Reading the interface between an antibody Fv and an acyl carrier protein

The target was an acyl carrier protein, or possibly one domain of it: MERIAAWLHEKNPGLDGPIDVDEDLIEARLIDSMDFLEFIDLLEEISGDSIDLQDVTIDDFRTLGRVERRFLTAPGTAAAPAAAG

The starting binder was an antibody Fv: VH: EVQLVQSGAEVKKPGASVKVSCKASGYTLTKYWTHWVRQAPGQGLEWIGGIFSAYGTTKYRQKFQGRVTMTADTSTSTVYMELSSLRSEDTAVYYCARYQILVDPDGIYFYLDVWGQGTLVTVSS VL: DVQVTQSPSSLSASVGDRVTITCRSSQSLTDNPASEGLSWYLHKPGKAPQLLIYEVSNRASGVPDRFSGSGSGTDFTLTISSLQPEDFATYYCMQTGYYPLTFGQGTKVEIK

The site was mostly helical. Target residues I26, F36, L37, L53, I58 and F61 offered hydrophobic surface, mixed with polar groups such as S33, D35, D41, Q54 and R62. The heavy-chain loop CDR-H3 covered much of the hydrophobic part, CDR-H1 and CDR-H2 faced D35 and D41, and the light chain met the stretch from Q54 to T57.

Every structure and binding outcome here was computed rather than measured. Each step made one replacement in the baseline, the best design up to that point. Binder residues are labelled heavy-chain or light-chain and numbered sequentially along each chain, without an antibody numbering scheme.

The first step, heavy-chain K31M in CDR-H1, was predicted to bind more weakly than the start. The lysine had formed a salt bridge with target D35, despite lying near the like charge of target K11. Methionine cannot make that bridge, which may explain the loss, but its modelled position was too uncertain to show new contacts.

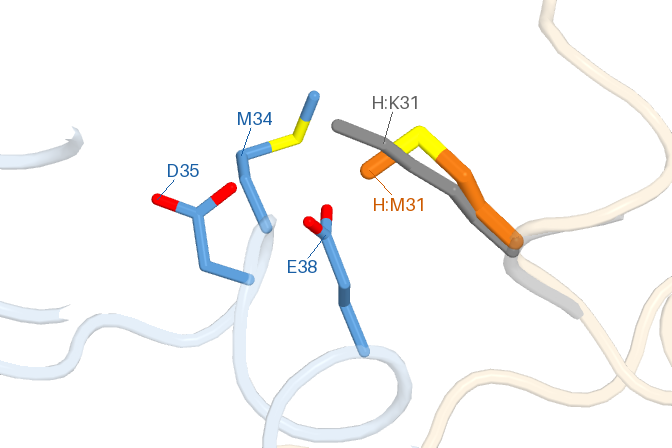
Heavy-chain K31M laid onto the baseline pose near target M34, D35 and E38, with the old side chain gray, the new one orange and target residues blue. Here and below, any dashes link polar atoms that lie close in one sampled model; a bond that most other predictions lack is treated as absent in the text.

Heavy-chain A54K, in CDR-H2, also lowered predicted affinity. The alanine had no consistent contact with the target, and the lysine could not be placed reliably, so the contacts offered no explanation. Adding a positive charge against this acidic protein was not enough in itself.

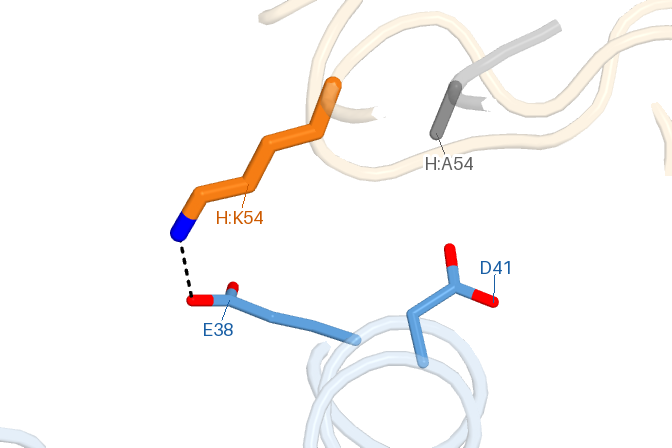
Heavy-chain A54K with target E38 and D41.

In CDR-H3, heavy-chain D104G was expected to give a weaker binder. The aspartate had only grazed target I26 and I58, and the variant gave no trustworthy binding geometry. Glycine makes a backbone more flexible, so one possibility is that it loosened a loop whose neighbouring residues needed to stay in place.

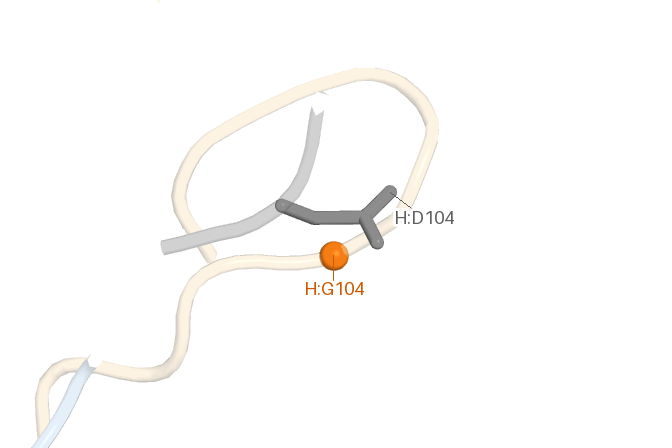
Heavy-chain D104G laid onto the baseline pose, with no target residue close enough to draw.

Light-chain P33A, in CDR-L1, left predicted affinity about the same and was not kept. Proline had rested against target T57, whereas alanine just brushed V56. Elsewhere, heavy-chain Y55 gained a hydrogen bond to target D41. The proline ring seemed dispensable in this setting.

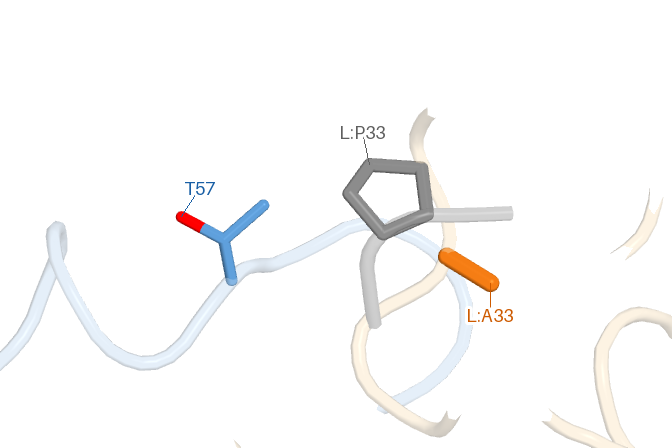
Light-chain P33A with target T57.

Heavy-chain Y55R, in CDR-H2, was predicted to bind more tightly and became the new baseline. Tyrosine had simply lain against target D41. Arginine preserved that contact while adding a salt bridge to the carboxylate and a hydrogen bond to the backbone of the same residue. Its long side chain ends in a positive group rich in hydrogen-bond donors, which probably made it a better partner for the acid.

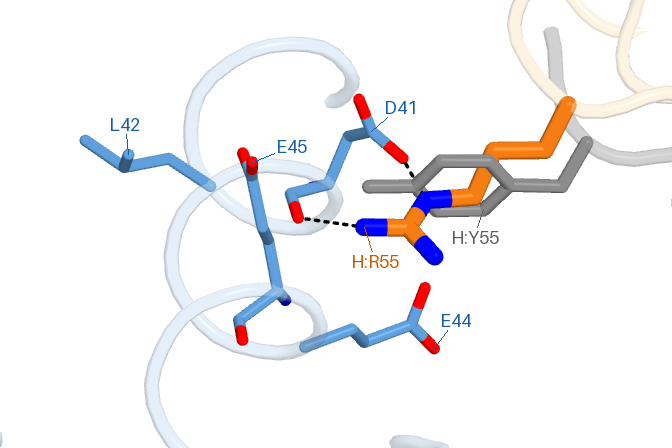
Heavy-chain Y55R with target D41, L42, E44 and E45.

On that baseline, heavy-chain I101L in CDR-H3 had lower predicted affinity. Isoleucine had sat against target F36 and L37, and leucine reached both of these plus S33. However, a salt bridge between heavy-chain K59 and target D52 disappeared. That loss or leucine's different branching may have mattered, though the contacts did not settle the cause.

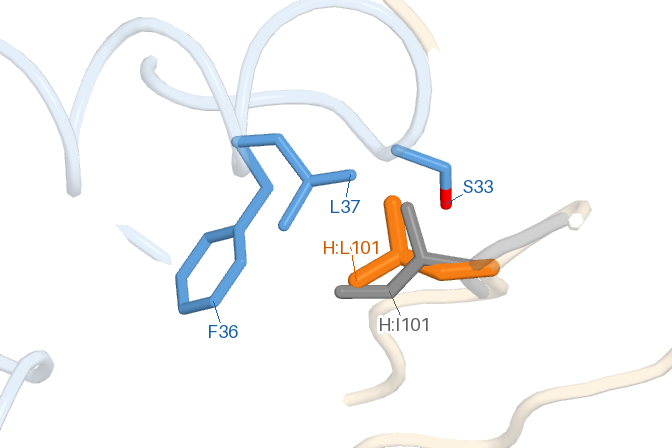
Heavy-chain I101L with target S33, F36 and L37.

Farther along CDR-H3, heavy-chain P105W was expected to bind more weakly. The backbone hydrogen bond to target R62 survived, but proline's packing against target I26 and E27 did not. For all its size, tryptophan supplied nothing in their place, suggesting that the compact ring fitted this spot better.

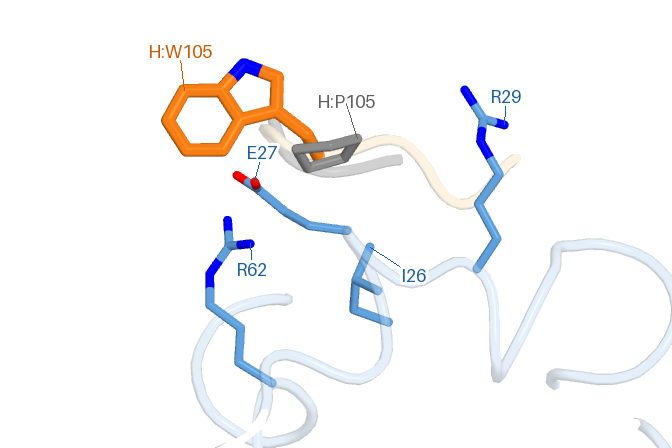
Heavy-chain P105W with target I26, E27, R29 and R62.

Heavy-chain F52Y, in CDR-H2, was predicted to bind far more tightly and joined Y55R in the baseline. Phenylalanine had been in contact with target L37 and D41. Tyrosine held on to both and added a hydrogen bond to D41. The likely benefit was that its hydroxyl could engage the acid while its ring still covered the leucine. The salt bridge from heavy-chain K59 to target D52 was lost here too, so that bridge was evidently not essential.

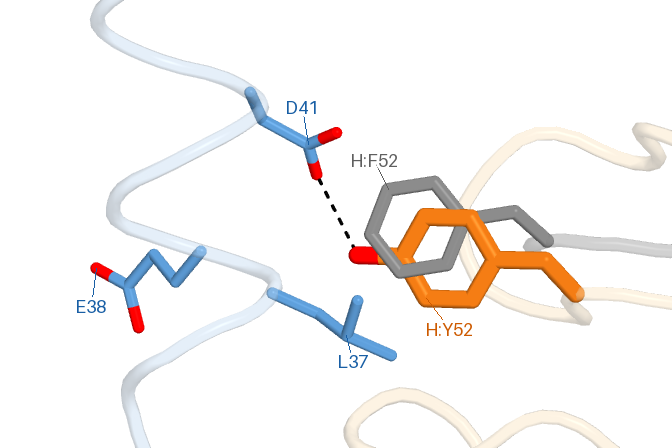
Heavy-chain F52Y with target L37, E38 and D41.

Against this new baseline, predicted affinity was lower for light-chain Y99H in CDR-L3. Both tyrosine and histidine leaned on target Q54, and the variant even gained a contact between heavy-chain P105 and target I26. The smaller, more polar ring may have covered the glutamine less well, but the contacts showed no clear cause.

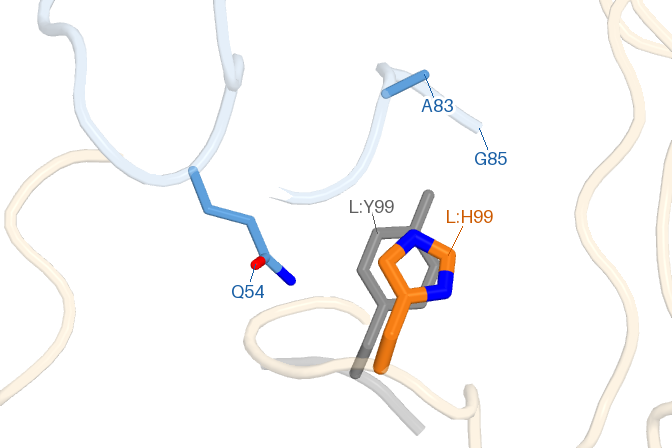
Light-chain Y99H with target Q54, A83 and G85.

Back in CDR-L1, light-chain P33F was expected to be a much weaker binder. In the current baseline, proline nestled against target Q54 and D55, while phenylalanine only skimmed L53 through V56. The backbone hydrogen bond between light-chain A34 and target V56 was lost, as was the contact of heavy-chain I101 with target F36. The bulky ring seemed to disturb the fit of both chains.

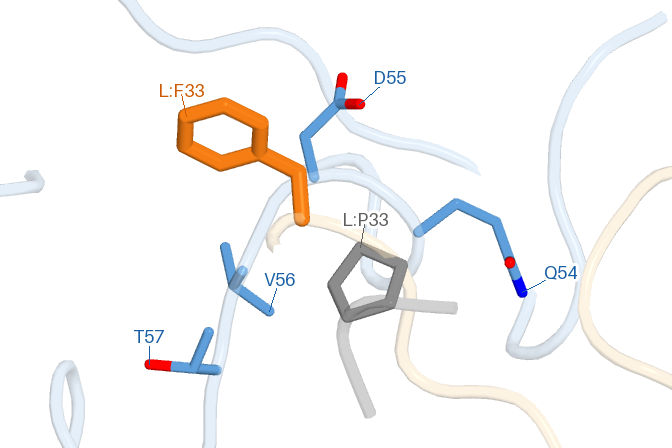
Light-chain P33F with target Q54, D55, V56 and T57.

With heavy-chain G107K in CDR-H3, the Fv was predicted to bind more weakly. Glycine and lysine each made only glancing contact with target I58, so the added charge found no partner. Glycine can adopt backbone angles that other residues resist, and the loop may have relied on that.

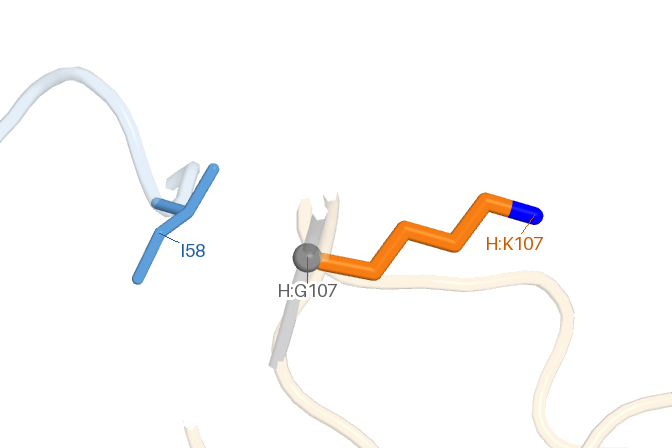
Heavy-chain G107K with target I58.

Heavy-chain P105A, in the same loop, reduced predicted affinity. Alanine retained the backbone hydrogen bond to target R62 but gave up proline's contact with target E27. A large and a small replacement had now behaved alike, pointing to proline's particular shape or its restraint of the backbone as the useful feature.

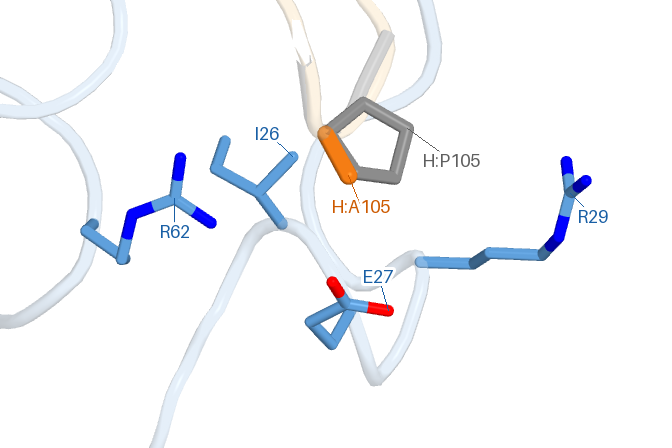
Heavy-chain P105A with target I26, E27, R29 and R62.

Predicted affinity was far lower with heavy-chain G107R in CDR-H3. Like glycine, arginine scarcely reached target I58. Heavy-chain K31 also ceased to sit close to target K11, but easing that repulsion would hardly account for the drop. The contacts left it unexplained, although both replacements here were consistent with a loop that tolerated long, positive side chains poorly.

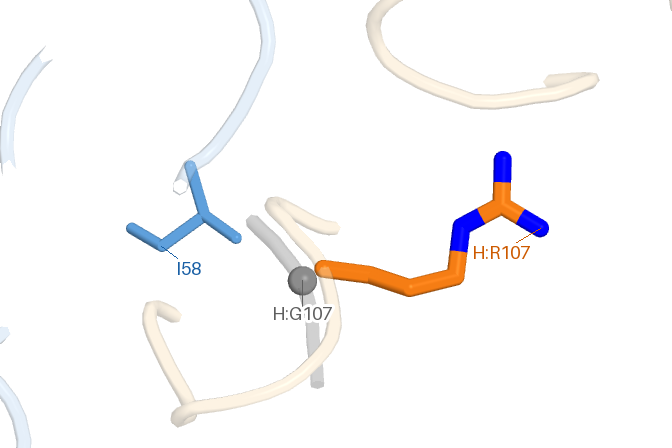
Heavy-chain G107R with target I58.

Heavy-chain I101V, also in CDR-H3, was predicted to bind more weakly. One carbon smaller than isoleucine, valine still met target F36 but no longer reached L37. Target Q54 lost its contact with light-chain Y99, and its hydrogen bond moved from the backbone of light-chain T96 to that of G97. Heavy-chain P105 picked up target I26. Since leucine had also fallen short, both the length and the branching of isoleucine appeared to matter.

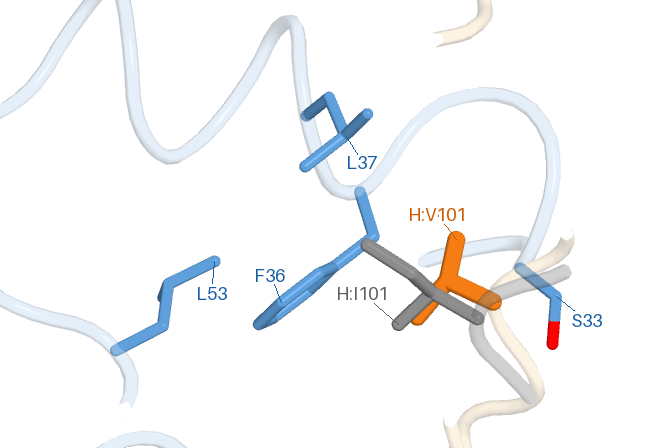
Heavy-chain I101V with target S33, F36, L37 and L53.

Light-chain P33Y in CDR-L1 was expected to give a weaker binder. Proline's packing against target Q54 and D55 gave way to faint contacts with D55, V56 and T57. Light-chain T96 lost its backbone hydrogen bond to target Q54, although heavy-chain P105 gained contact with target I26. Alanine had been tolerated on an earlier baseline and neither aromatic was tolerated here, which suggested limited room.

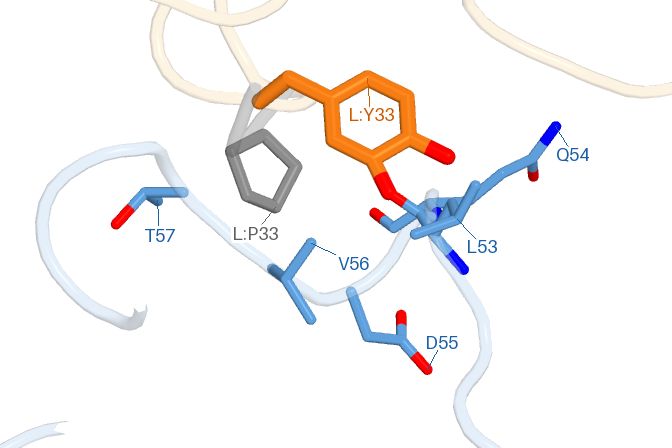
Light-chain P33Y with target L53, Q54, D55, V56 and T57.

Heavy-chain L102Q in CDR-H3 left predicted affinity essentially unchanged, and the baseline kept its leucine. Either side chain made only marginal contact with target S33. Exchanging a hydrophobic residue for a polar one probably mattered little because this position was hardly part of the interface.

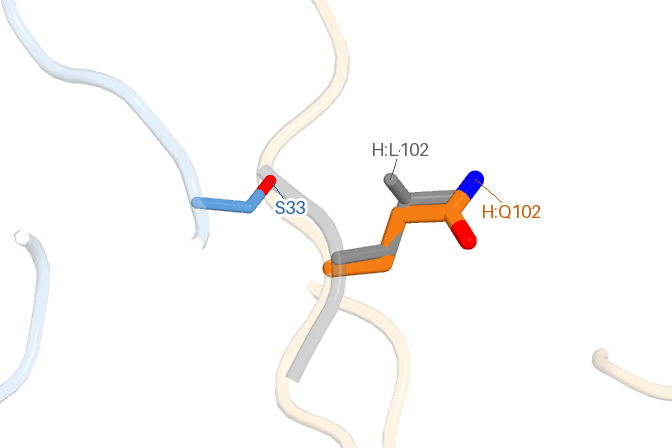
Heavy-chain L102Q with target S33.

Light-chain A34M, in CDR-L1, was predicted to bind far more weakly. Alanine had shared a backbone-to-backbone hydrogen bond with target V56, whereas methionine lay against target Q54 instead. Light-chain T96 lost its hydrogen bond to Q54, and heavy-chain I101 came away from target F36. A new hydrogen bond from heavy-chain Y52 to the backbone of target L37, and contact between heavy-chain P105 and target I26, did not compensate. Accommodating the longer side chain probably shifted the wider interface.

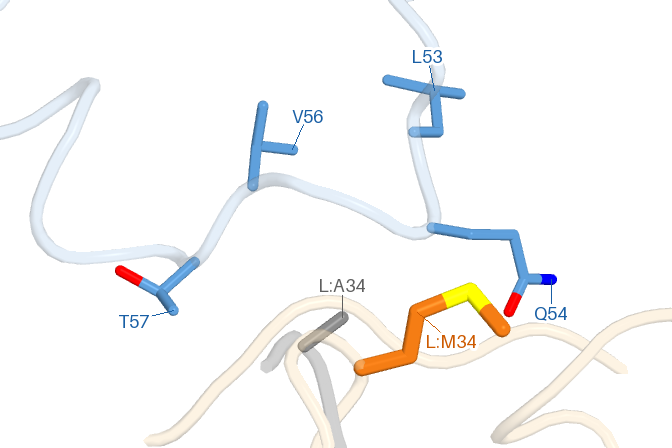
Light-chain A34M with target L53, Q54, V56 and T57.

The best design overall carried heavy-chain Y55R and F52Y. It was predicted to bind far more tightly than the start, and its interface was modelled with confidence.

Its sequence was: VH: EVQLVQSGAEVKKPGASVKVSCKASGYTLTKYWTHWVRQAPGQGLEWIGGIYSARGTTKYRQKFQGRVTMTADTSTSTVYMELSSLRSEDTAVYYCARYQILVDPDGIYFYLDVWGQGTLVTVSS VL: DVQVTQSPSSLSASVGDRVTITCRSSQSLTDNPASEGLSWYLHKPGKAPQLLIYEVSNRASGVPDRFSGSGSGTDFTLTISSLQPEDFATYYCMQTGYYPLTFGQGTKVEIK

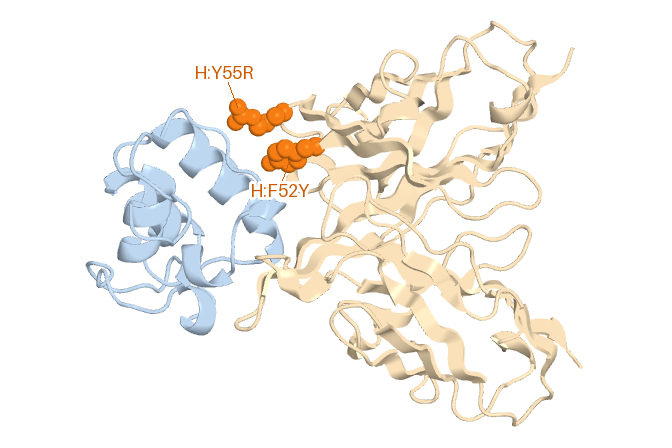
The whole final complex, with the target pale blue, the binder pale orange and the side chains from heavy-chain F52Y and Y55R as orange spheres.

Taken together, the predictions favored a binder that engaged target D41 with two complementary side chains: a hydrogen-bonding aromatic at heavy-chain 52 and a salt-bridging arginine at heavy-chain 55. They also favored keeping heavy-chain K31 opposite target D35. Positive charge appeared useful where it had a definite acidic partner, and was unfavorable at heavy-chain 54 and 107.

The hydrophobic surface was covered by heavy-chain I101, V103, I108 and F110, with heavy-chain W33 against target L37. Of these, only position 101 was varied, and it preferred isoleucine to its close relatives. CDR-H3 also did best with heavy-chain D104, P105 and G107 retained, possibly to preserve its shape, while position 102 accepted glutamine.

On the light chain, the predictions favored tyrosine at 99 and small residues at 33 and 34, with the backbone hydrogen bonds to target Q54 and V56 intact. The replacements most worth avoiding were bulky ones at those two CDR-L1 positions and long, positive ones at heavy-chain 107.